Reading substitutions in a minibinder for a DUF6973 protein

Our target is a DUF6973 domain-containing protein from Corynebacterium.

Target sequence: MQDADRHCIWQALTTIRSNADFATQVADAHETDHPGTPDAGDMDQTNNAIGRDVGLRHEGDEQGAINDCHDKANNGELKILKKA

Starting binder sequence: QLLSKKDQILLKYNSLRLQLEELVRRDPNDEYARLFLNAIEASIIVIEKASDEFAVNFHKGFGKIMNEIIAHIKRRRAAQ

The two are predicted to dock like this:
């Protein structure tokens, strides 16, 4: 939950402060360098893409984007790895 | 006295943030410095409240971006 939330927020803020193209490049570089499982990489890129969409909808409103990511995490709208 | 791994990572990121802020202040038209500053600031925000485990794993994926930031700073300093 918190890790998915952080990727959403990270990409939302990068999109708001810069633009979606740059945020995508940063996310792609990050996943290329990240040694992880395919499932973890899929989770991160899914949440990165959701975060960019949140950022586009909250232009100029970073707290609103953070809140939206939190709401999505609580509503099961972010991808998570199954945990016991 | 000893810093957690997260705090060590944040010191590194904040050091780059300050250097990028200096570049932007000296040349507001340095678009790469602005873009890199924005990326490093967003990273600091999400790392600050994270666990050491998240911070370490996140930082592992930041290698290419970090190298590009450092290279840009070096190029700008050499041009002065």
């Amino acid at each position: 939950m918190q890790d998915a939330d952080r990727h959403c927020i990270w990409q939302a803020l990068t999109t708001i402060r810069s633009n979606a193209d740059f945020a995508t490049q940063v996310a792609d570089a990050h996943e290329t360098d990240h040694p992880g499982t395919p499932d973890a990489g899929d989770m991160d890129q899914t949440n990165n893409a959701i975060g960019r969409d949140v950022g586009l909808r909250h232009e100029g409103d970073e707290q609103g984007a953070i809140n939206d990511c939190h709401d999505k995490a609580n509503n099961g709208e972010l991808k998570i790895l199954k945990k016991a | 006295q000893l810093l957690s791994k997260k705090d060590q990572i944040l010191l590194k990121y904040n050091s780059l943030r300050l250097q990028l802020e200096e570049l932007v202040r000296r040349d507001p038209n340095d678009e790469y410095a602005r873009l890199f500053l924005n990326a490093i600031e967003a990273s600091i925000i999400v790392i600050e409240k994270a666990s050491d485990e998240f911070a370490v794993n996140f930082h592992k994926g930041f290698g290419k971006i970090m190298n590009e930031i450092i290279a840009h700073i070096k190029r700008r300093r050499a041009a002065q």

Every structure and binding outcome here is a computer model's prediction about the interface, not a measurement.

Problem. How does changing the binder's phenylalanine 36 to valine, asparagine 38 to glutamate and phenylalanine 62 to tyrosine affect affinity for the target?

Solution. It is predicted to lower it, so the starting design remains the running best. On the binder's second helix, Glu38 forms a salt bridge with target Arg17 but gives up hydrogen bonds to that residue's backbone and to target Ser18. Position 36 still only grazes target Phe22. On the third helix, Tyr62 settles against target Trp10, Val26 and His30. Much of this looks attractive, and the contacts do not tell us which substitution is costly.

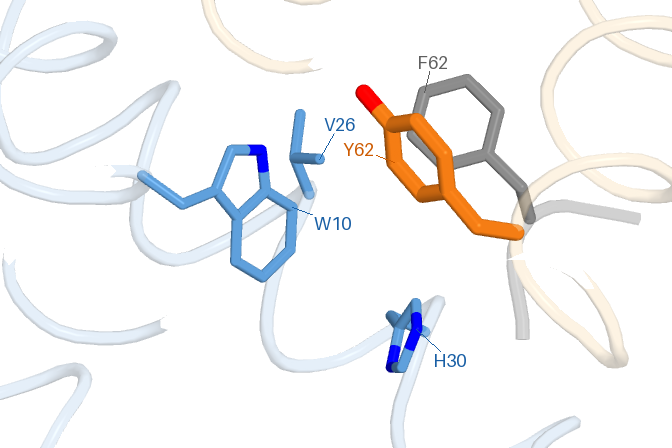
Phenylalanine 62 to tyrosine, with the old side chain in gray, the new one in orange, and target Trp10, Val26 and His30 in blue. These views use one predicted model apiece and draw its polar contacts as dashes; only those that persist from model to model count as bonds in the text.

Problem. Does the candidate with leucine 35 to arginine, phenylalanine 62 to asparagine and isoleucine 65 to methionine represent an improvement in binding?

Solution. No, a large regression is predicted. Binder Arg35, on the second helix, lies against target Phe22 as leucine did. On the third helix, Asn62 makes only glancing contacts, and Met65 merely brushes target Val26, where isoleucine rested on both Val26 and Ala29. Looser nonpolar packing along that helix may contribute.

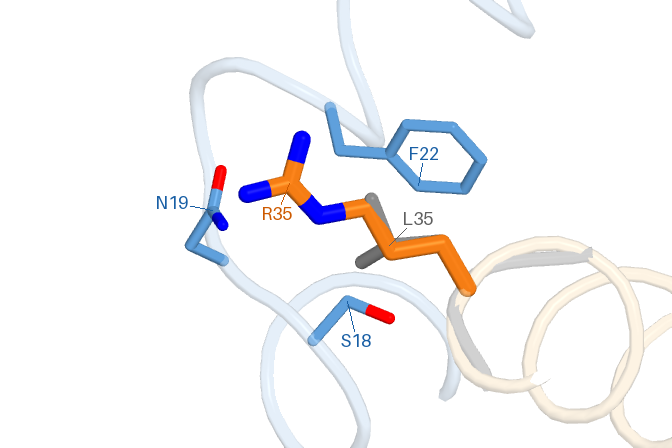
Leucine 35 to arginine, beside target Ser18, Asn19 and Phe22.

Problem. If you tried asparagine 38 to arginine and phenylalanine 58 to isoleucine in the binder, what would you anticipate?

Solution. A steep decline in predicted binding. The model cannot place this candidate reliably, so we reason from the old contacts. Binder Asn38 touched target Arg17, which another arginine could repel. Binder Phe58, on the third helix, lay against target Trp10 and His30, rings that a branched isoleucine may fit poorly.

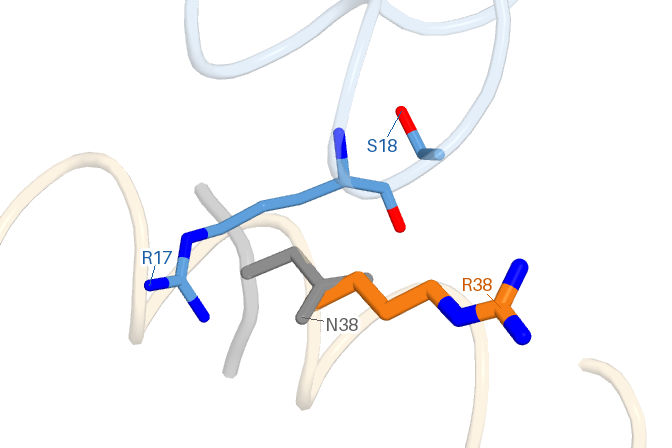
Asparagine 38 to arginine, with target Arg17 and Ser18.

Problem. Judge the candidate with phenylalanine 36 to glycine, phenylalanine 54 to tyrosine and phenylalanine 62 to methionine: does binding drop?

Solution. No, predicted binding climbs, and this becomes the running best. Tyr54, on the binder's third helix, keeps the packing against target Asp3 and Arg6, and also touches and hydrogen-bonds to His7. The flexible Met62 fits against target His30, which phenylalanine hardly reached, while Gly36 has no lasting contact. Binder Ser51 gains hydrogen bonds to target Asp3 as some other contacts loosen. The substitutions arrive together, so we cannot credit any one of them.

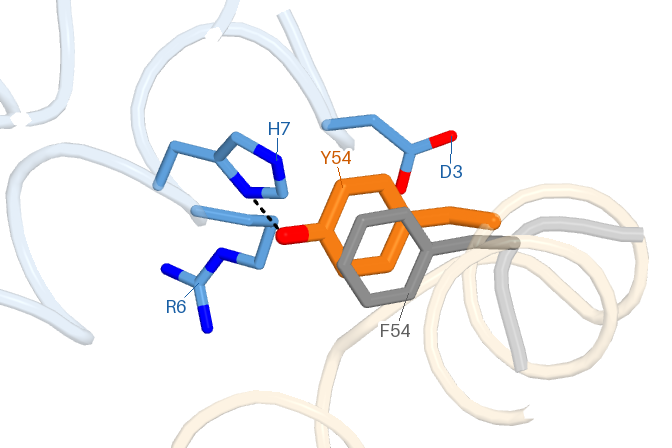
Phenylalanine 54 to tyrosine, among target Asp3, Arg6 and His7.

Problem. Suppose we take asparagine 38 to glycine and tyrosine 54 to phenylalanine. Is it worth it?

Solution. Probably, yes: a gain in binding is predicted, and we carry both forward. Binder Phe54 loses the contacts with target His7, and Gly38 only skims target Arg17 and Ser18. Nearby, however, binder Leu35 now packs against target Ser18 and forms a backbone hydrogen bond with it, and binder Tyr32 reaches target Phe22. Removing the side chain at 38 may let the second helix settle differently. Notice that a candidate can give up hydrogen bonds and still come out ahead.

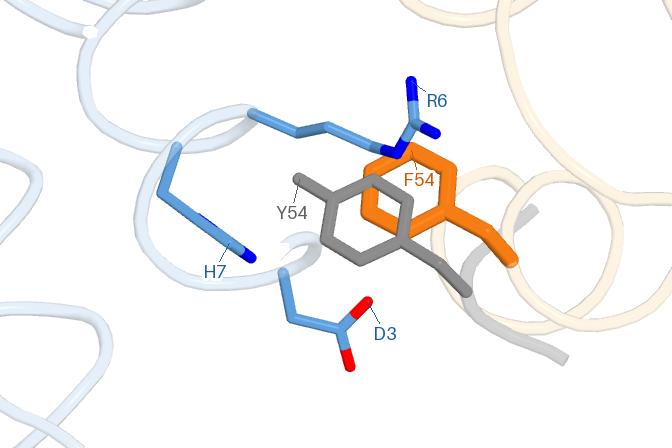
Tyrosine 54 to phenylalanine, with target Asp3, Arg6 and His7.

Problem. How do phenylalanine 54 to leucine and phenylalanine 58 to tyrosine change affinity?

Solution. They are expected to lower it sharply. Binder Leu54 leaves target Asp3 and Arg6 for Met1. Binder Tyr58 hydrogen-bonds to target Trp10, while binder Ser43 loses its own bond to that residue. Tryptophan's side chain has only one donor, so the new hydroxyl may simply displace an existing partner.

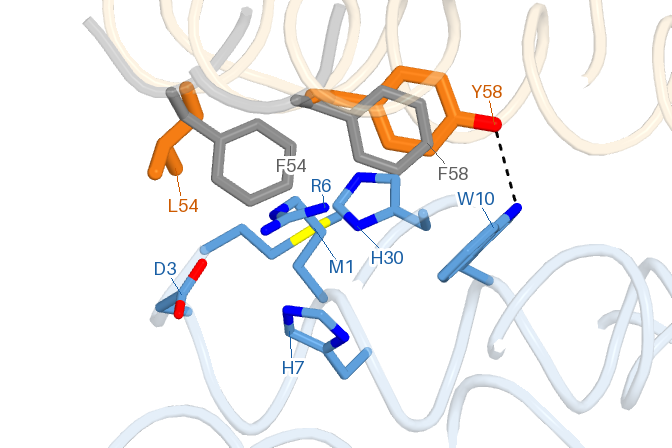
Phenylalanine 58 to tyrosine and phenylalanine 54 to leucine, with target Met1, Asp3, Arg6, Trp10 and His30.

Problem. Do leucine 35 to aspartate, glycine 38 to glutamine and alanine 50 to glutamate improve on the running best?

Solution. No, the prediction is a severe regression. Binder Asp35 hydrogen-bonds to target Ser18 and Asn19, Gln38 rests against target Arg17 and Ser18, and Glu50, in the binder's loop, forms a salt bridge with target Arg6. These gains do not explain the result. Binder Ala39 does lose a backbone hydrogen bond to target Ser18, perhaps from crowding, and polar groups generally pay a price for leaving water.

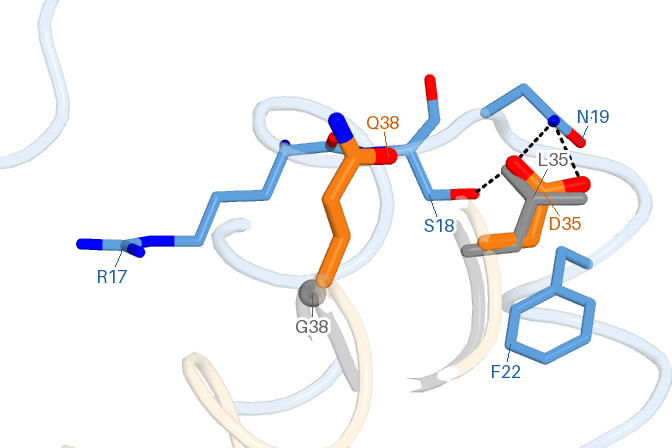
Leucine 35 to aspartate and glycine 38 to glutamine, near target Arg17, Ser18, Asn19 and Phe22.

Problem. What would you anticipate from isoleucine 45 to lysine together with phenylalanine 58 to serine?

Solution. A large decline in computed binding, with no trustworthy arrangement of the complex. In the running best, Ile45 on the second helix covers target Leu13, and Phe58 covers target Trp10. Trading these for a charged chain and a small polar group plausibly strips nonpolar packing from both contacting helices.

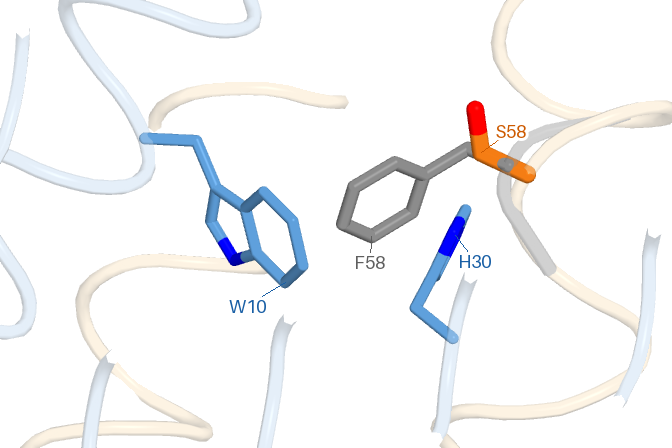
Phenylalanine 58 to serine, overlaid on the running best's pose, with target Trp10 and His30.

Problem. Judge phenylalanine 58 to methionine with glycine 61 to arginine: does binding drop?

Solution. Yes, it is predicted to drop. Binder Met58 still touches target Trp10 but no longer His30. Arg61, a turn along the third helix, takes up His30 and forms a salt bridge with target Asp44. Meanwhile binder Asn57 and Lys60 lose contacts with target His34, and Met62 shifts from target His30 to Trp10. The salt bridge apparently does not pay for the missing ring and the rearrangement.

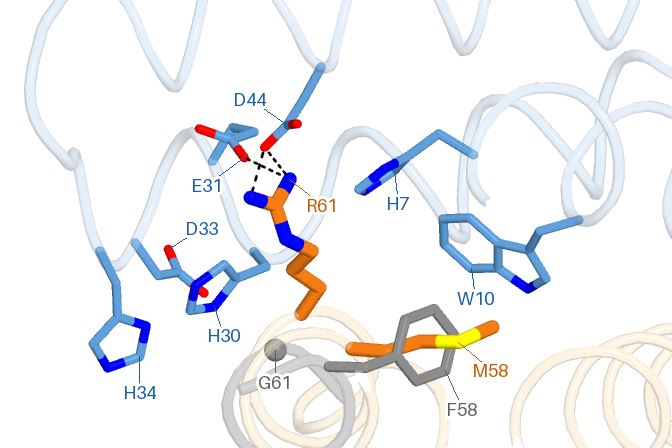
Glycine 61 to arginine and phenylalanine 58 to methionine, with target Trp10, His30, His34 and Asp44.

Problem. Now consider glycine 38 to glutamine and isoleucine 65 to methionine. Are they worth making?

Solution. Probably not; binding is predicted to fall a long way. There is no dependable structure to inspect. Glutamine adds bulk beside target Arg17 and Ser18, and methionine replaces a branched side chain seated on target Val26 and Ala29. Each has appeared in another poorly ranked candidate, but neither alone, so the blame stays undivided.

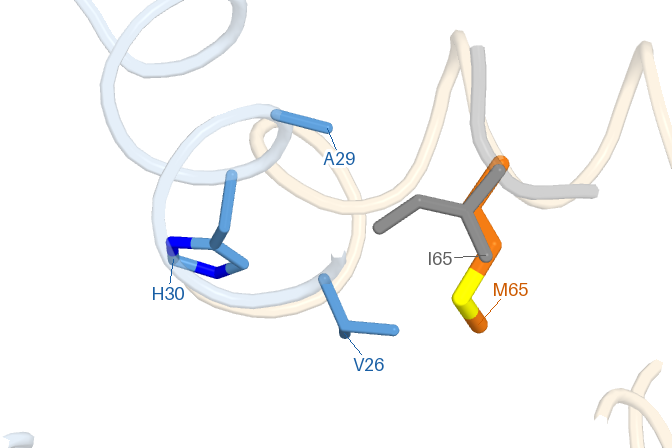
Isoleucine 65 to methionine, beside target Val26, Ala29 and His30.

Problem. How does affinity respond to glycine 38 to aspartate, alanine 42 to glycine and serine 43 to isoleucine?

Solution. Modelled affinity is much lower, and the binder's placement becomes uncertain. All three sit on its second helix. Ala42 had nestled against target Leu13 and Thr14; glycine removes that methyl group and tends to loosen helices. Isoleucine cannot supply the hydrogen bond that Ser43 made to target Trp10, and Asp38 puts a charge where there was no side chain. Any of these could matter.

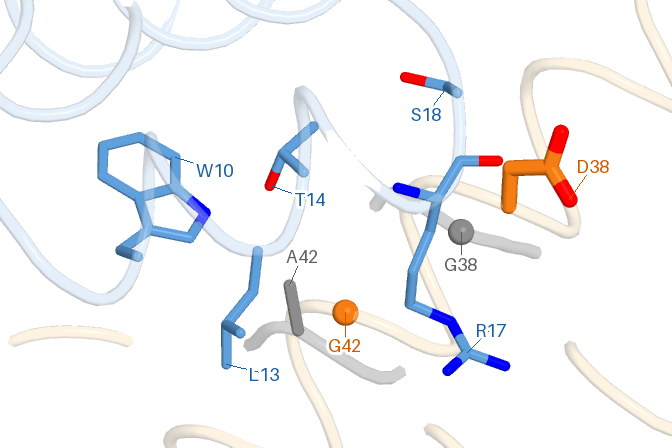
Alanine 42 to glycine and glycine 38 to aspartate, with target Trp10, Leu13, Thr14, Arg17 and Ser18.

Problem. Is the candidate with isoleucine 45 to lysine and asparagine 57 to glutamate an improvement?

Solution. No, it is a major regression in predicted binding, again without a reliable complex. Binder Asn57, on the third helix, met target His34 through a backbone hydrogen bond, and Ile45 met target Leu13. A lysine seems ill suited to that nonpolar spot, and both candidates carrying it fare badly, though we cannot exclude a cost from Glu57.

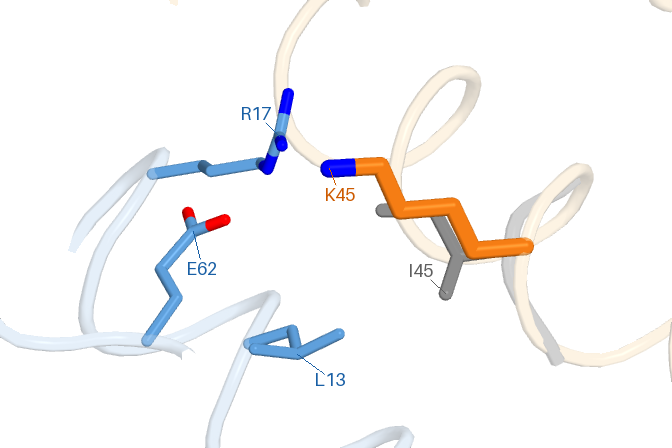
Isoleucine 45 to lysine, overlaid on the running best's pose, with target Leu13, Arg17 and Glu62.

Problem. If you tried phenylalanine 58 to asparagine and lysine 64 to arginine, what would you expect?

Solution. The model predicts a steep decline in binding. Arg64, on the binder's third helix, gains packing against target Ala29 and a salt bridge with Asp33. But binder Asn58 scarcely reaches target Trp10 and His30, and Met62 also comes away from His30. The lost aromatic packing seems to outweigh the new charge pair.

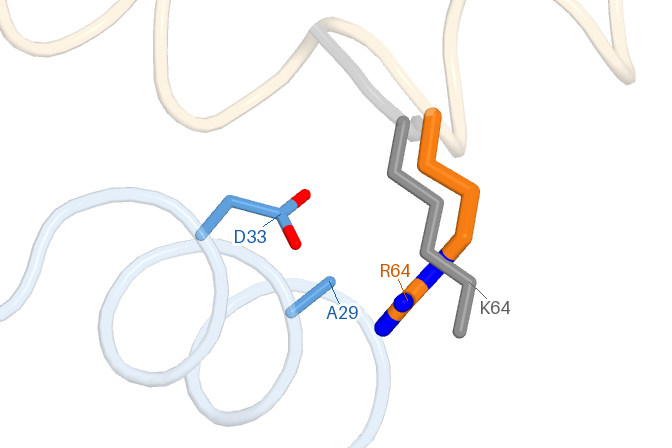
Lysine 64 to arginine, next to target Ala29 and Asp33.

Problem. Judge phenylalanine 58 to tyrosine with lysine 60 to arginine: does binding drop?

Solution. Yes, computed binding drops. On the third helix, Lys60 lay against target His34, whereas Arg60 only grazes target Asp33. Once more, binder Tyr58 hydrogen-bonds to target Trp10 while binder Ser43 loses that partner and binder Asn57 loses its bond to target His34. Seeing this in both tyrosine candidates suggests that even an added hydroxyl disturbs the site.

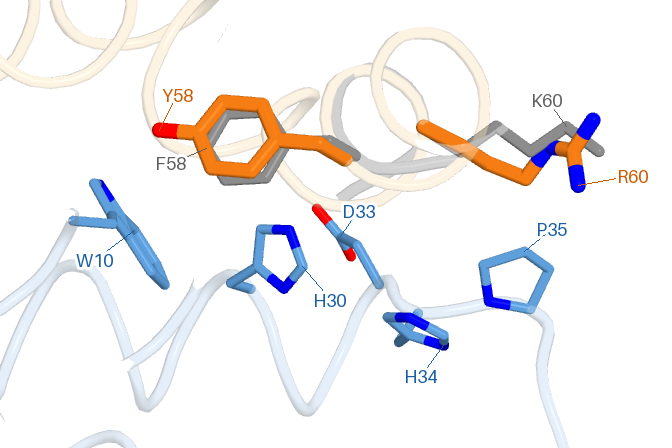
Phenylalanine 58 to tyrosine and lysine 60 to arginine, with target Trp10, His30, Asp33 and His34.

Problem. What about lysine 60 to arginine with isoleucine 65 to threonine? Is that worth it?

Solution. Not for binding; essentially no change is expected, and the running best stays. Here binder Arg60 keeps the contact with target His34, which points toward Tyr58 as the previous candidate's trouble. Thr65, branched like isoleucine, keeps target Val26 while losing Ala29, and binder Met62 also reaches Val26, perhaps compensating.

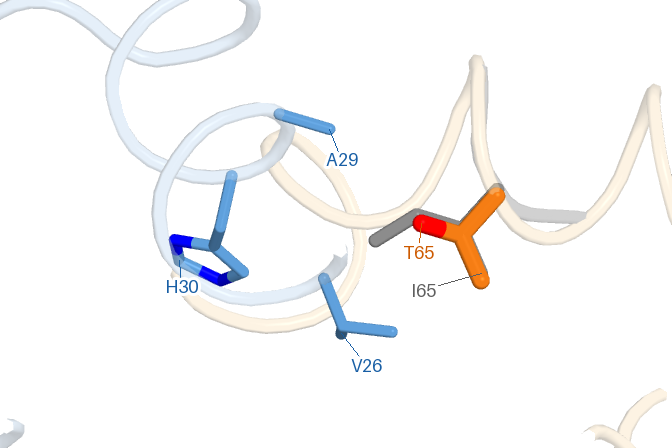
Isoleucine 65 to threonine, beside target Val26, Ala29 and His30.

Problem. Do tyrosine 32 to arginine and lysine 49 to aspartate reduce binding?

Solution. No, they are predicted to increase it, giving a new running best. In the binder's loop, Asp49 keeps a backbone hydrogen bond to target Arg6 and adds a salt bridge, replacing a like charge with an opposite one. Binder Val46 regains a backbone hydrogen bond to the same arginine. Arg32, on the second helix, gives up tyrosine's contact with target Phe22 and finds no stable partner. The loop offers the likelier explanation, though neither substitution is tested alone.

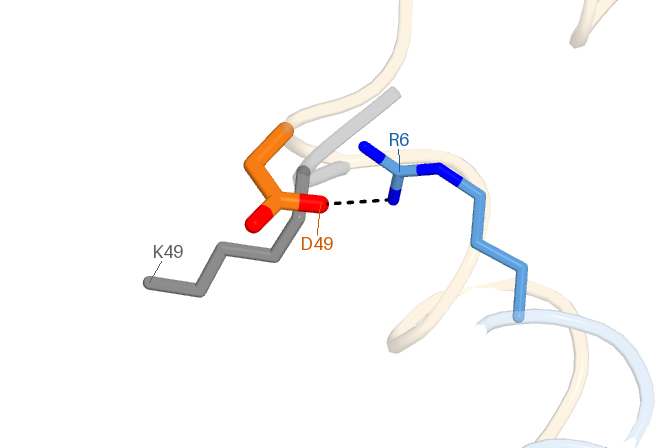
Lysine 49 to aspartate, with target Arg6.

Problem. How do glycine 36 to phenylalanine and aspartate 49 to threonine change affinity?

Solution. They leave predicted affinity about the same, and neither is kept. Binder Thr49 retains the backbone bond to target Arg6 and replaces the salt bridge with a hydrogen bond. Binder Phe36 leans on target Phe22 as Ala39 withdraws from it. A neutral partner may serve Arg6 well enough, or the two substitutions may offset each other.

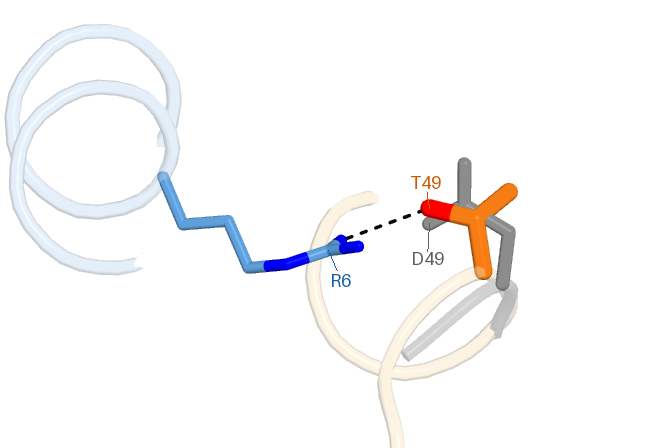
Aspartate 49 to threonine, with target Arg6.

The best design overall therefore differs from the start by tyrosine 32 to arginine, phenylalanine 36 to glycine, asparagine 38 to glycine, lysine 49 to aspartate and phenylalanine 62 to methionine. Its predicted binding is far better than the start's, and its interface is modelled with confidence.

Its sequence is: QLLSKKDQILLKYNSLRLQLEELVRRDPNDERARLGLGAIEASIIVIEDASDEFAVNFHKGMGKIMNEIIAHIKRRRAAQ

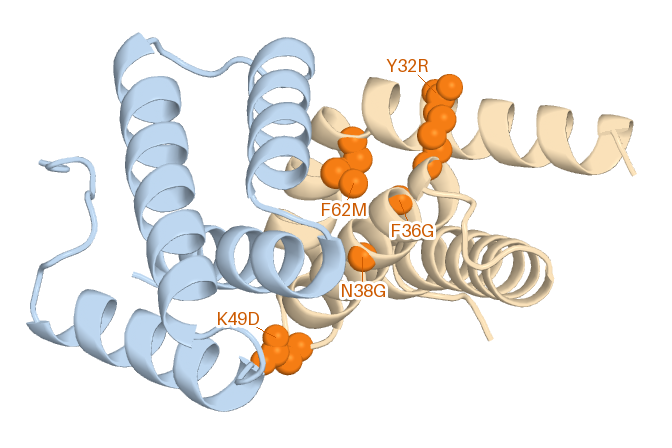
The whole final complex, with the target in pale blue, the binder in pale orange and the side chains that differ from the start as orange spheres.

So what does this target want? The predictions favor nonpolar cover for its helices. On the binder's second helix, Leu35 and Ala39 meet target Phe22, Ala42 and Ile45 meet target Leu13, and Val46 meets target Ile9 and Trp10, while the small, polar Ser43 hydrogen-bonds to that tryptophan. On the third helix, Phe54 lies against target Asp3 and Arg6, Phe58 against target Trp10, the flexible Met62 against target His30, and a branched residue at 65 against target Val26. The predictions also favor glycine at binder position 38, Glu41 opposite target Arg17, and aspartate, or perhaps threonine, at 49 to engage target Arg6.

They argue against replacing binder Phe58, since every candidate that does so ranks lower, and against lysine at 45, long or charged side chains at 38, and methionine at 65. These lessons come from combined substitutions, so hold each with some caution. Above all, the predictions do not favor a new salt bridge or hydrogen bond that comes at the expense of the fit around target Trp10 and His30.